Mutations in a minibinder designed against a lectoxin-Phi1-like C-type lectin

The target was the C-type lectin lectoxin-Phi1-like protein from Percomorphaceae.

Target sequence: MSTNVENNVTLSQQVIDAYCPKIENTGRYCKPCQIGWLSYLSSCYAVSNPDPRHQKTWEEAQENCRAKNSDLAVIVNEDENKFISDNSWITPGTNGYWIGLRAEDRKWKWIDGSDLTKKSWMTQNPYNSYCVISVKNKGWKSVNCGNKNGWICKKAALSV

Starting binder sequence: MTIEELFEKVKNVTTRQELFKVRWEQTELFEESNPKDPEEQKKFVEVYKETDKKKDELDKEEKQ

Computed backbone of the complex, before any changes:
């Protein structure tokens, strides 16, 4: 009995159903982003802020995003940064939202391997084991990657 | 939380913060339940459409 094969098919069907849930026996309702994800230009974003017991370290948050066929957000310009800030929220117990930027080799590096080029976005020095959160209306801060925070996943939107 | 409870929560959204929270809750509930039944998936579509309606209402109010 091969539950792994059925799980893989179920996972693929789960992804299709998230973008295109069924509305009748023969019809589907499709969007460029999955249920609950925000659409901005060519990308989809999940802004995740569970209660403190379910907040995650940077690495755990990255694993969460990757399980959703995404990754922590790589932010490429000021308009995107504002979109993310405007679509996040502050609740008790929330310090901020992990993004895909961390200290590596004494530089701030995005998870796609590129260096942070807008140095004005990070005035703090890149200490090893430090990762970056976005804080609504306060910009970015570096904190220990082992802290627990909310997080932001990003992936390409489907062409529909 | 059930999909029906989430729908009621969405109907009562009046702020952007509430809107963002119910969007996140939709994502989590869909992933947790992994609905395969078309009737259950249709309920998520109804919630999603109501959420879009609320977003449009909030967008209109802010532009006025």
């Amino acid at each position: 009995m091969s539950t792994n094969v059925e799980n893989n098919v179920t996972l693929s069907q789960q992804v299709i159903d998230a973008y295109c849930p069924k509305i009748e026996n023969t019809g589907r309702y499709c969007k460029p982003c999955q249920i609950g994800w925000l659409s901005y230009l060519s990308s989809c974003y999940a802004v995740s802020n569970p209660d403190p017991r379910h907040q995650k370290t940077w690495e755990e948050a990255q694993e969460n995003c990757r399980a959703k066929n995404s990754d922590l957000a790589v932010i490429v310009n000021e308009d995107e940064n504002k979109f993310i800030s405007d679509n996040s929220w502050i609740t008790p117990g929330t310090n901020g939202y992990w993004i895909g930027l961390r200290a590596e080799d004494r530089k701030w590096k995005w998870i796609d391997g590129s260096d942070l080029t807008k140095k004005s976005w990070m005035t703090q020095n890149p200490y090893n084991s430090y990762c970056v959160i976005s804080v609504k209306n306060k910009g970015w801060k570096s904190v220990n990657c082992g802290n627990k925070n909310g997080w932001i996943c990003k992936k390409a939107a489907l062409s529909v | 939380m059930t999909i029906e409870e989430l729908f009621e929560k969405v109907k009562n959204v009046t702020t952007r913060q509430e809107l963002f929270k119910v969007r996140w809750e939709q994502t989590e509930l869909f992933e947790e339940s992994n609905p395969k039944d078309p009737e259950e998936q249709k309920k998520f579509v109804e919630v999603y459409k109501e959420t879009d309606k609320k977003k449009d209402e909030l967008d209109k109010e802010e532009k006025q």

All structures and changes in binding described here were computed predictions, not measurements.

(1) Q41A produced weaker predicted binding than the starting design. In the binder's third helix, Q41 had lain against target D17, P21 and K22, hydrogen-bonding to D17 and the K22 backbone. With alanine, the binder could not be placed reliably on the target. The starting design may have relied on these polar contacts, which a methyl group cannot make.

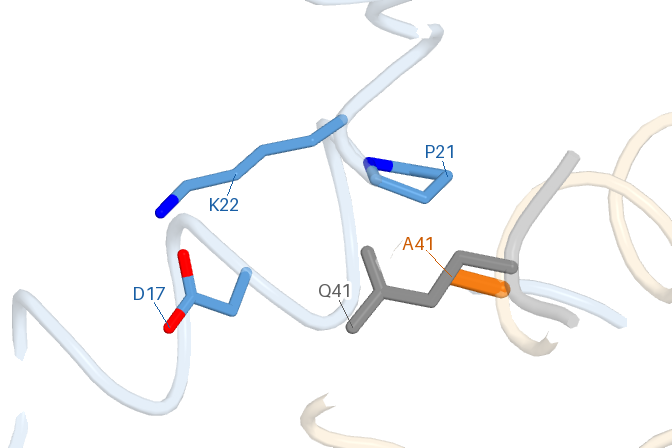
Q41A with target D17, P21 and K22, showing the old side chain in gray, the new one in orange and target residues in blue. These views use one predicted model apiece and draw its polar contacts as dashes; some don't hold up in repeat predictions, and the text doesn't count them.

(2) The binder with Y48Q was predicted to outbind the starting design. Y48, in the third helix, had rested against target Y29, K31 and I35, whereas glutamine kept only the K31 contact. The loss of contacts did not explain the gain, although a rigid aromatic ring may have fitted this site less easily than a smaller side chain. This variant became the current lead.

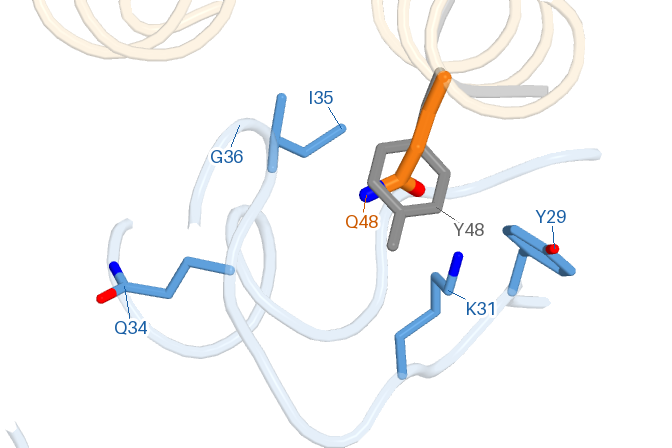
Y48Q with target Y29, K31, Q34, I35 and G36.

(3) E31D yielded a binder predicted to be equivalent to the current lead. E31, in the second helix, had leaned on target K68 and formed a salt bridge with it. The shorter aspartate kept the bridge and added a backbone hydrogen bond with target Q14. Either acid apparently sufficed to pair with the lysine, and E31 was retained.

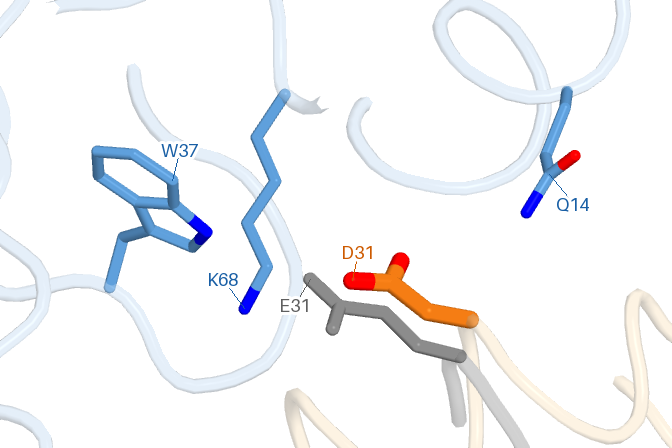
E31D with target Q14, W37 and K68.

(4) With K42R, the binder's modelled hold on the target was neither tighter nor looser. K42, in the third helix, had contacted target I23 and shared a main-chain hydrogen bond with target K22. Arginine preserved the positive charge but only grazed K22, suggesting that the lysine's contacts were not critical. The mutation was not carried forward.

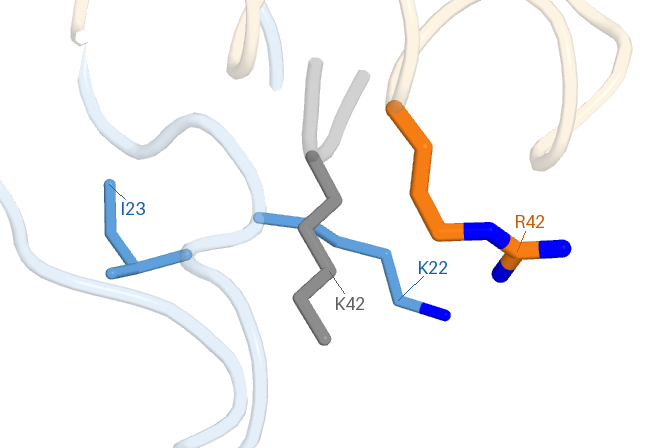
K42R with target K22 and I23.

(5) Q48D brought no change in predicted binding relative to the current lead. Where glutamine had simply rested against target K31, aspartate formed a salt bridge with it and also met target I35. The charge pair gave no net advantage, perhaps because pairing charges at a protein surface often only repays the cost of displacing their water. Q48 stayed.

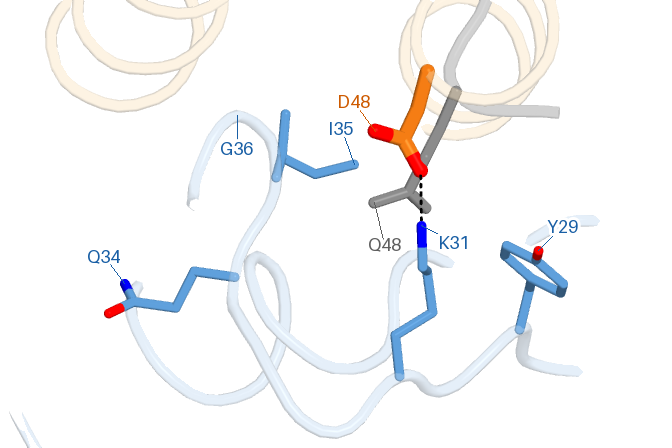
Q48D with target Y29, K31, Q34, I35 and G36.

(6) Under N34A, predicted binding was unaffected. N34, in the loop between the binder's second and third helices, had touched target Q14, while alanine made no persistent contact with the target. This loop contact therefore seemed to contribute little, and the current lead was unchanged.

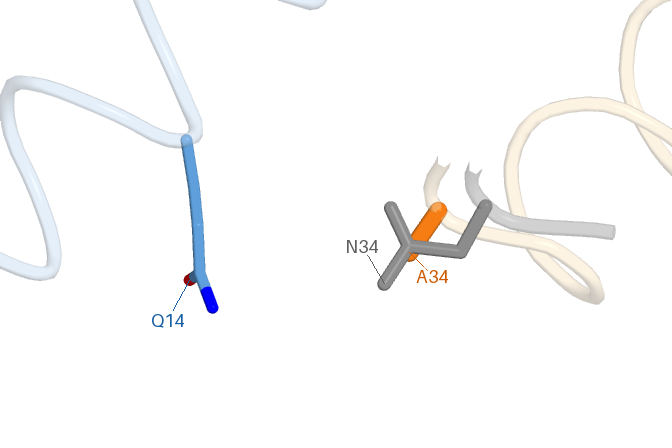
N34A with target Q14.

(7) Q48M left modelled binding unaltered. Glutamine had contacted only target K31, whereas methionine reached target Y29, K31 and I35, as the original tyrosine had. Amide, acidic and hydrophobic side chains thus performed alike here, which suggested that the earlier gain came from removing the ring more than from any particular new interaction. Q48 was kept.

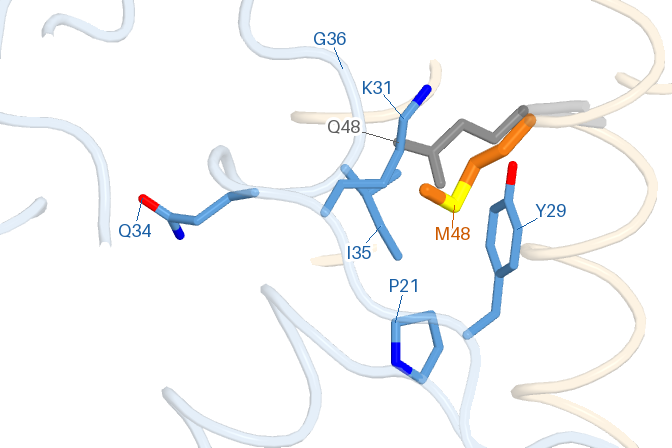
Q48M with target P21, Y29, K31, Q34, I35 and G36.

(8) The binder with Q26N was predicted to underperform the current lead by a wide margin. Q26, in the second helix, had made only glancing contact with target I35 and G36. Asparagine carries the same amide on a chain one carbon shorter, yet it left the binder without a dependable modelled position. Such light contacts did not account for so large an effect, and the mutation was discarded.

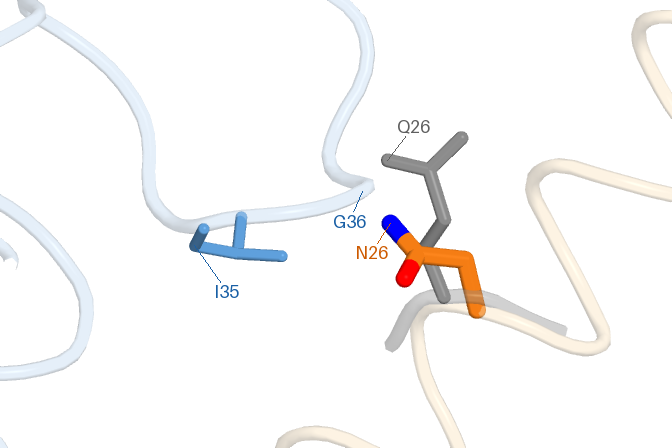
Q26N, laid onto the earlier design's pose, with target I35 and G36.

(9) Q26R yielded a far looser predicted binder than the current lead. A long, charged side chain replaced the glutamine that had brushed target I35 and G36, and the docking arrangement again became uncertain. Since both a shorter and a longer residue fared badly, the site may have required something close to glutamine's size and polarity, though the contacts did not reveal why. Q26 was retained.

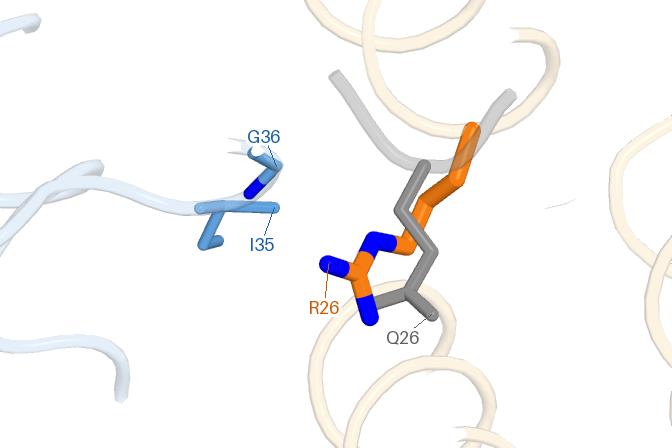
Q26R with target I35 and G36.

(10) With T27F, the predicted hold on the target was looser. In the current lead, T27 of the second helix had sat just within reach of target I35, G36, W37 and K68. Phenylalanine pressed more firmly against G36, W37 and K68, but other contacts suffered. Binder W24 left target P50, binder E28 lost its salt bridge to K68, and binder E31 no longer lay against that lysine. The ring was probably too bulky for the helix to sit as before, and it was not adopted.

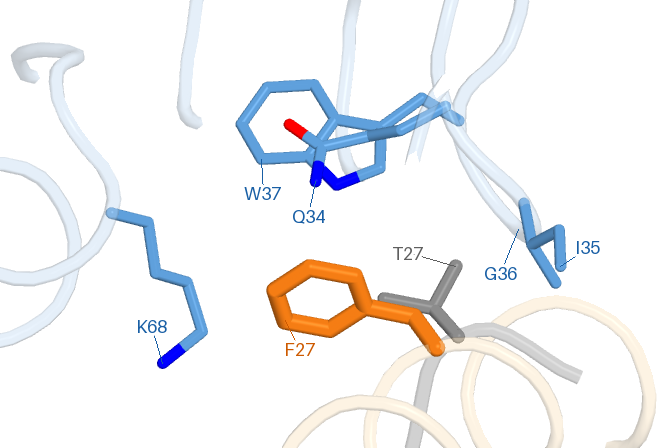
T27F with target Q34, I35, G36, W37 and K68.

(11) Q17W represented no predicted change from the current lead. Both glutamine and tryptophan, near the start of the second helix, lay against target W89. Binder R16 also came to rest on W89, and binder F20 reached target V47 and N49, while the bridge from binder E28 to target K68 disappeared. The large ring appeared to be accommodated without net benefit, so Q17 stayed.

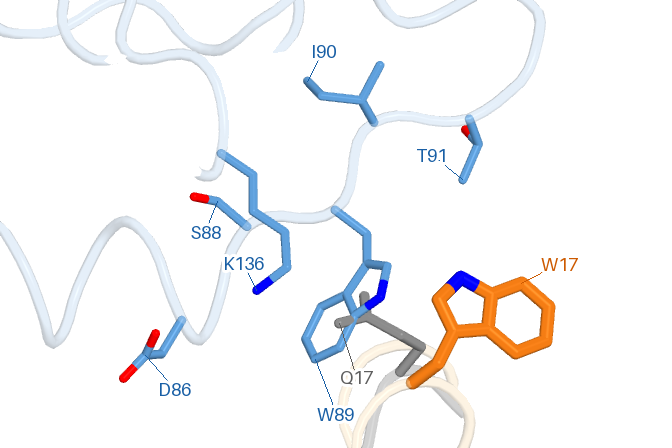
Q17W with target D86, S88, W89, I90, T91 and K136.

(12) Under T27V, predicted binding was better. Valine, which resembles threonine in shape but has a methyl in place of the hydroxyl, turned light contacts into closer packing against target G36. Binder R16 gained contact with target W89, binder W24 met target K68, and binder K21 hydrogen-bonded to the target N49 backbone. The E28 salt bridge to target K68 was lost here too, so its loss alone was unlikely to explain the T27F result. A small nonpolar group seemed to suit the surface at G36, and Y48Q/T27V became the current lead.

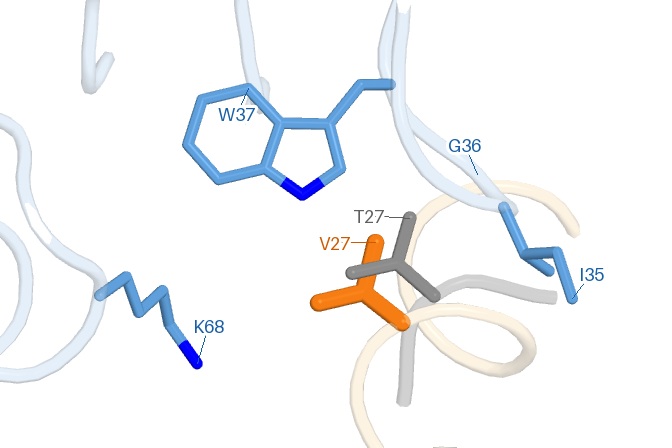
T27V with target I35, G36, W37 and K68.

(13) Q41A, now made in the Y48Q/T27V background, produced unaltered predicted binding. The glutamine's hydrogen bonds to target D17 and the K22 backbone were gone, and alanine merely skimmed target P21, K22 and I23. Binder K42 also lost its main-chain hydrogen bond to K22 and a salt bridge to target E24, while binder V27 gained contact with target W37 and K68. The mutation that had unsettled the starting design was thus tolerated, possibly because the rest of the interface now held the binder in place. It was not carried forward.

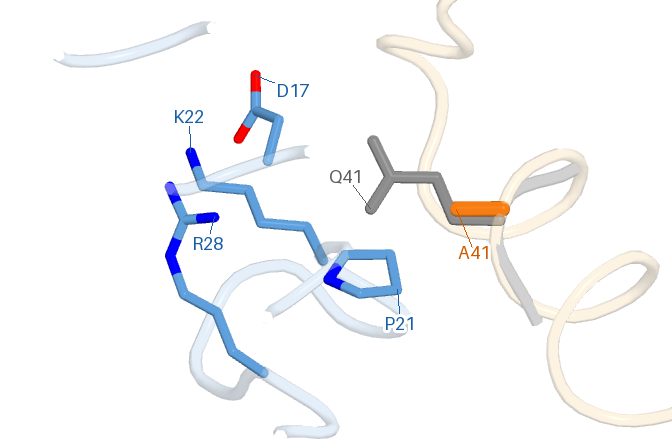
Q41A with target D17, P21, K22 and R28.

(14) The binder with F20M was predicted to outbind the current lead. Methionine, in the second helix, contacted target N87 and W89 just as phenylalanine had. The differences lay nearby: binder W24 reached target V47 and binder V27 met target K68, while binder K21 lost its hydrogen bond to the target N49 backbone. A flexible hydrophobic chain may have let the helix settle more closely than the rigid ring had allowed. F20M was added to the current lead.

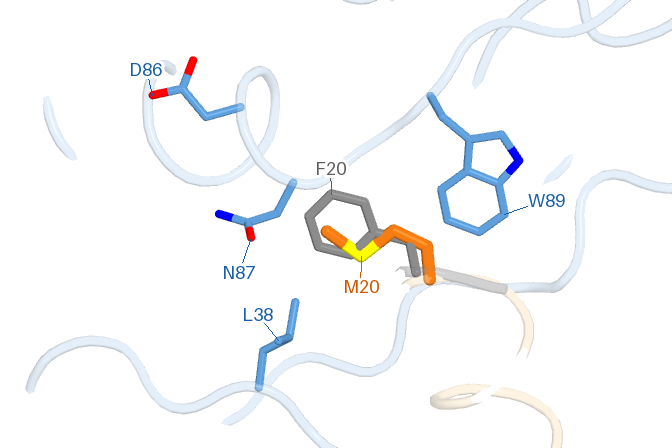
F20M with target L38, D86, N87 and W89.

(15) R23T yielded a looser binder in the prediction. R23, in the second helix, had lain against L38 on a strand of the target, whereas threonine only brushed target G36. Arginine's long aliphatic stem can cover a leucine, and the short, branched threonine probably lacked the reach to do so. R23 was retained.

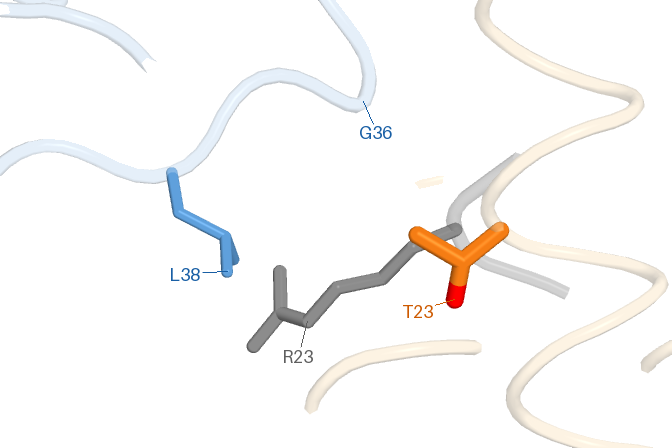
R23T with target G36 and L38.

(16) With P38Y, the modelled hold on the target was tighter. P38, early in the third helix, had touched only target K22, while tyrosine extended along the target loop formed by K22, I23, E24 and N25. Binder M20, F30 and P35 gained contacts with target S88, P21 and D17, respectively. Binder Q41 parted from D17 and lost its hydrogen bonds to that residue and the K22 backbone. The broad ring's coverage of the loop seemed to outweigh those losses, and P38Y joined the current lead.

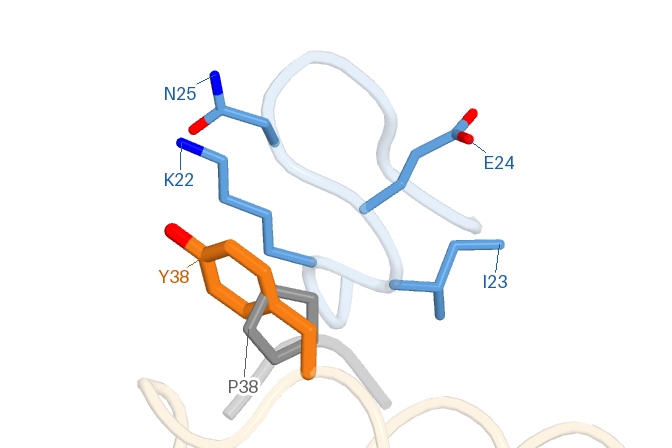
P38Y with target K22, I23, E24 and N25.

(17) D52E gave no predicted change from the current lead. D52, further along the third helix, had been in marginal contact with target K31, and the longer glutamate made no lasting contact with the target. The position appeared peripheral to the interface, and D52 was kept.

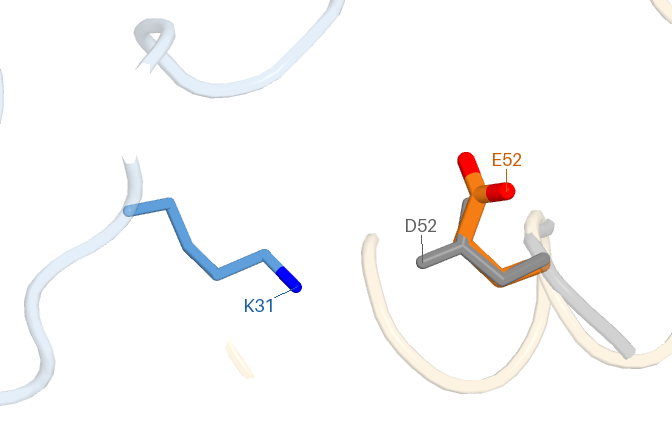
D52E with target K31.

The best design overall was F20M/T27V/P38Y/Y48Q. It was predicted to bind far better than the starting design, and its interface was modelled with confidence.

Final binder sequence: MTIEELFEKVKNVTTRQELMKVRWEQVELFEESNPKDYEEQKKFVEVQKETDKKKDELDKEEKQ

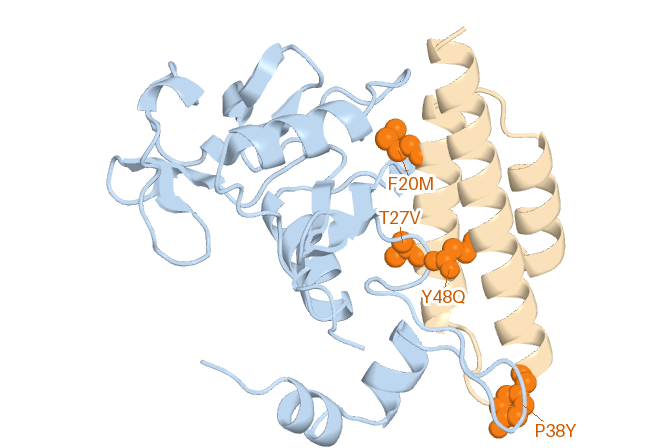
The whole final complex, with the target in pale blue, the binder in pale orange and the side chains that differ from the start as orange spheres.

The predictions favored a binder that covered this target with two helices and well-fitted, largely nonpolar contacts. On the second helix, they favored flexible methionine at position 20, against target V47, S88, W89 and Y97, and a long side chain at 23 to reach target L38. Position 26 was best left as glutamine beside target I35, and position 27 called for a small hydrophobe against target G36, W37 and K68. Either acid at 31 could pair with K68. Binder W24 and F30 also made broad contacts, around target V47 and I35 respectively, but were never mutated, so their requirements remained untested.

On the third helix, the predictions favored tyrosine at 38, spanning target K22 to N25, and a non-aromatic residue at 48, where glutamine, aspartate and methionine were equivalent. Q41 appeared important in the starting design but dispensable later, and the substitutions tried at 17, 34, 42 and 52 made no clear difference. The choices to avoid, in these models, were asparagine or arginine at 26 above all, along with a bulky ring at 27, a short side chain at 23, and the original aromatic residues at 20 and 48.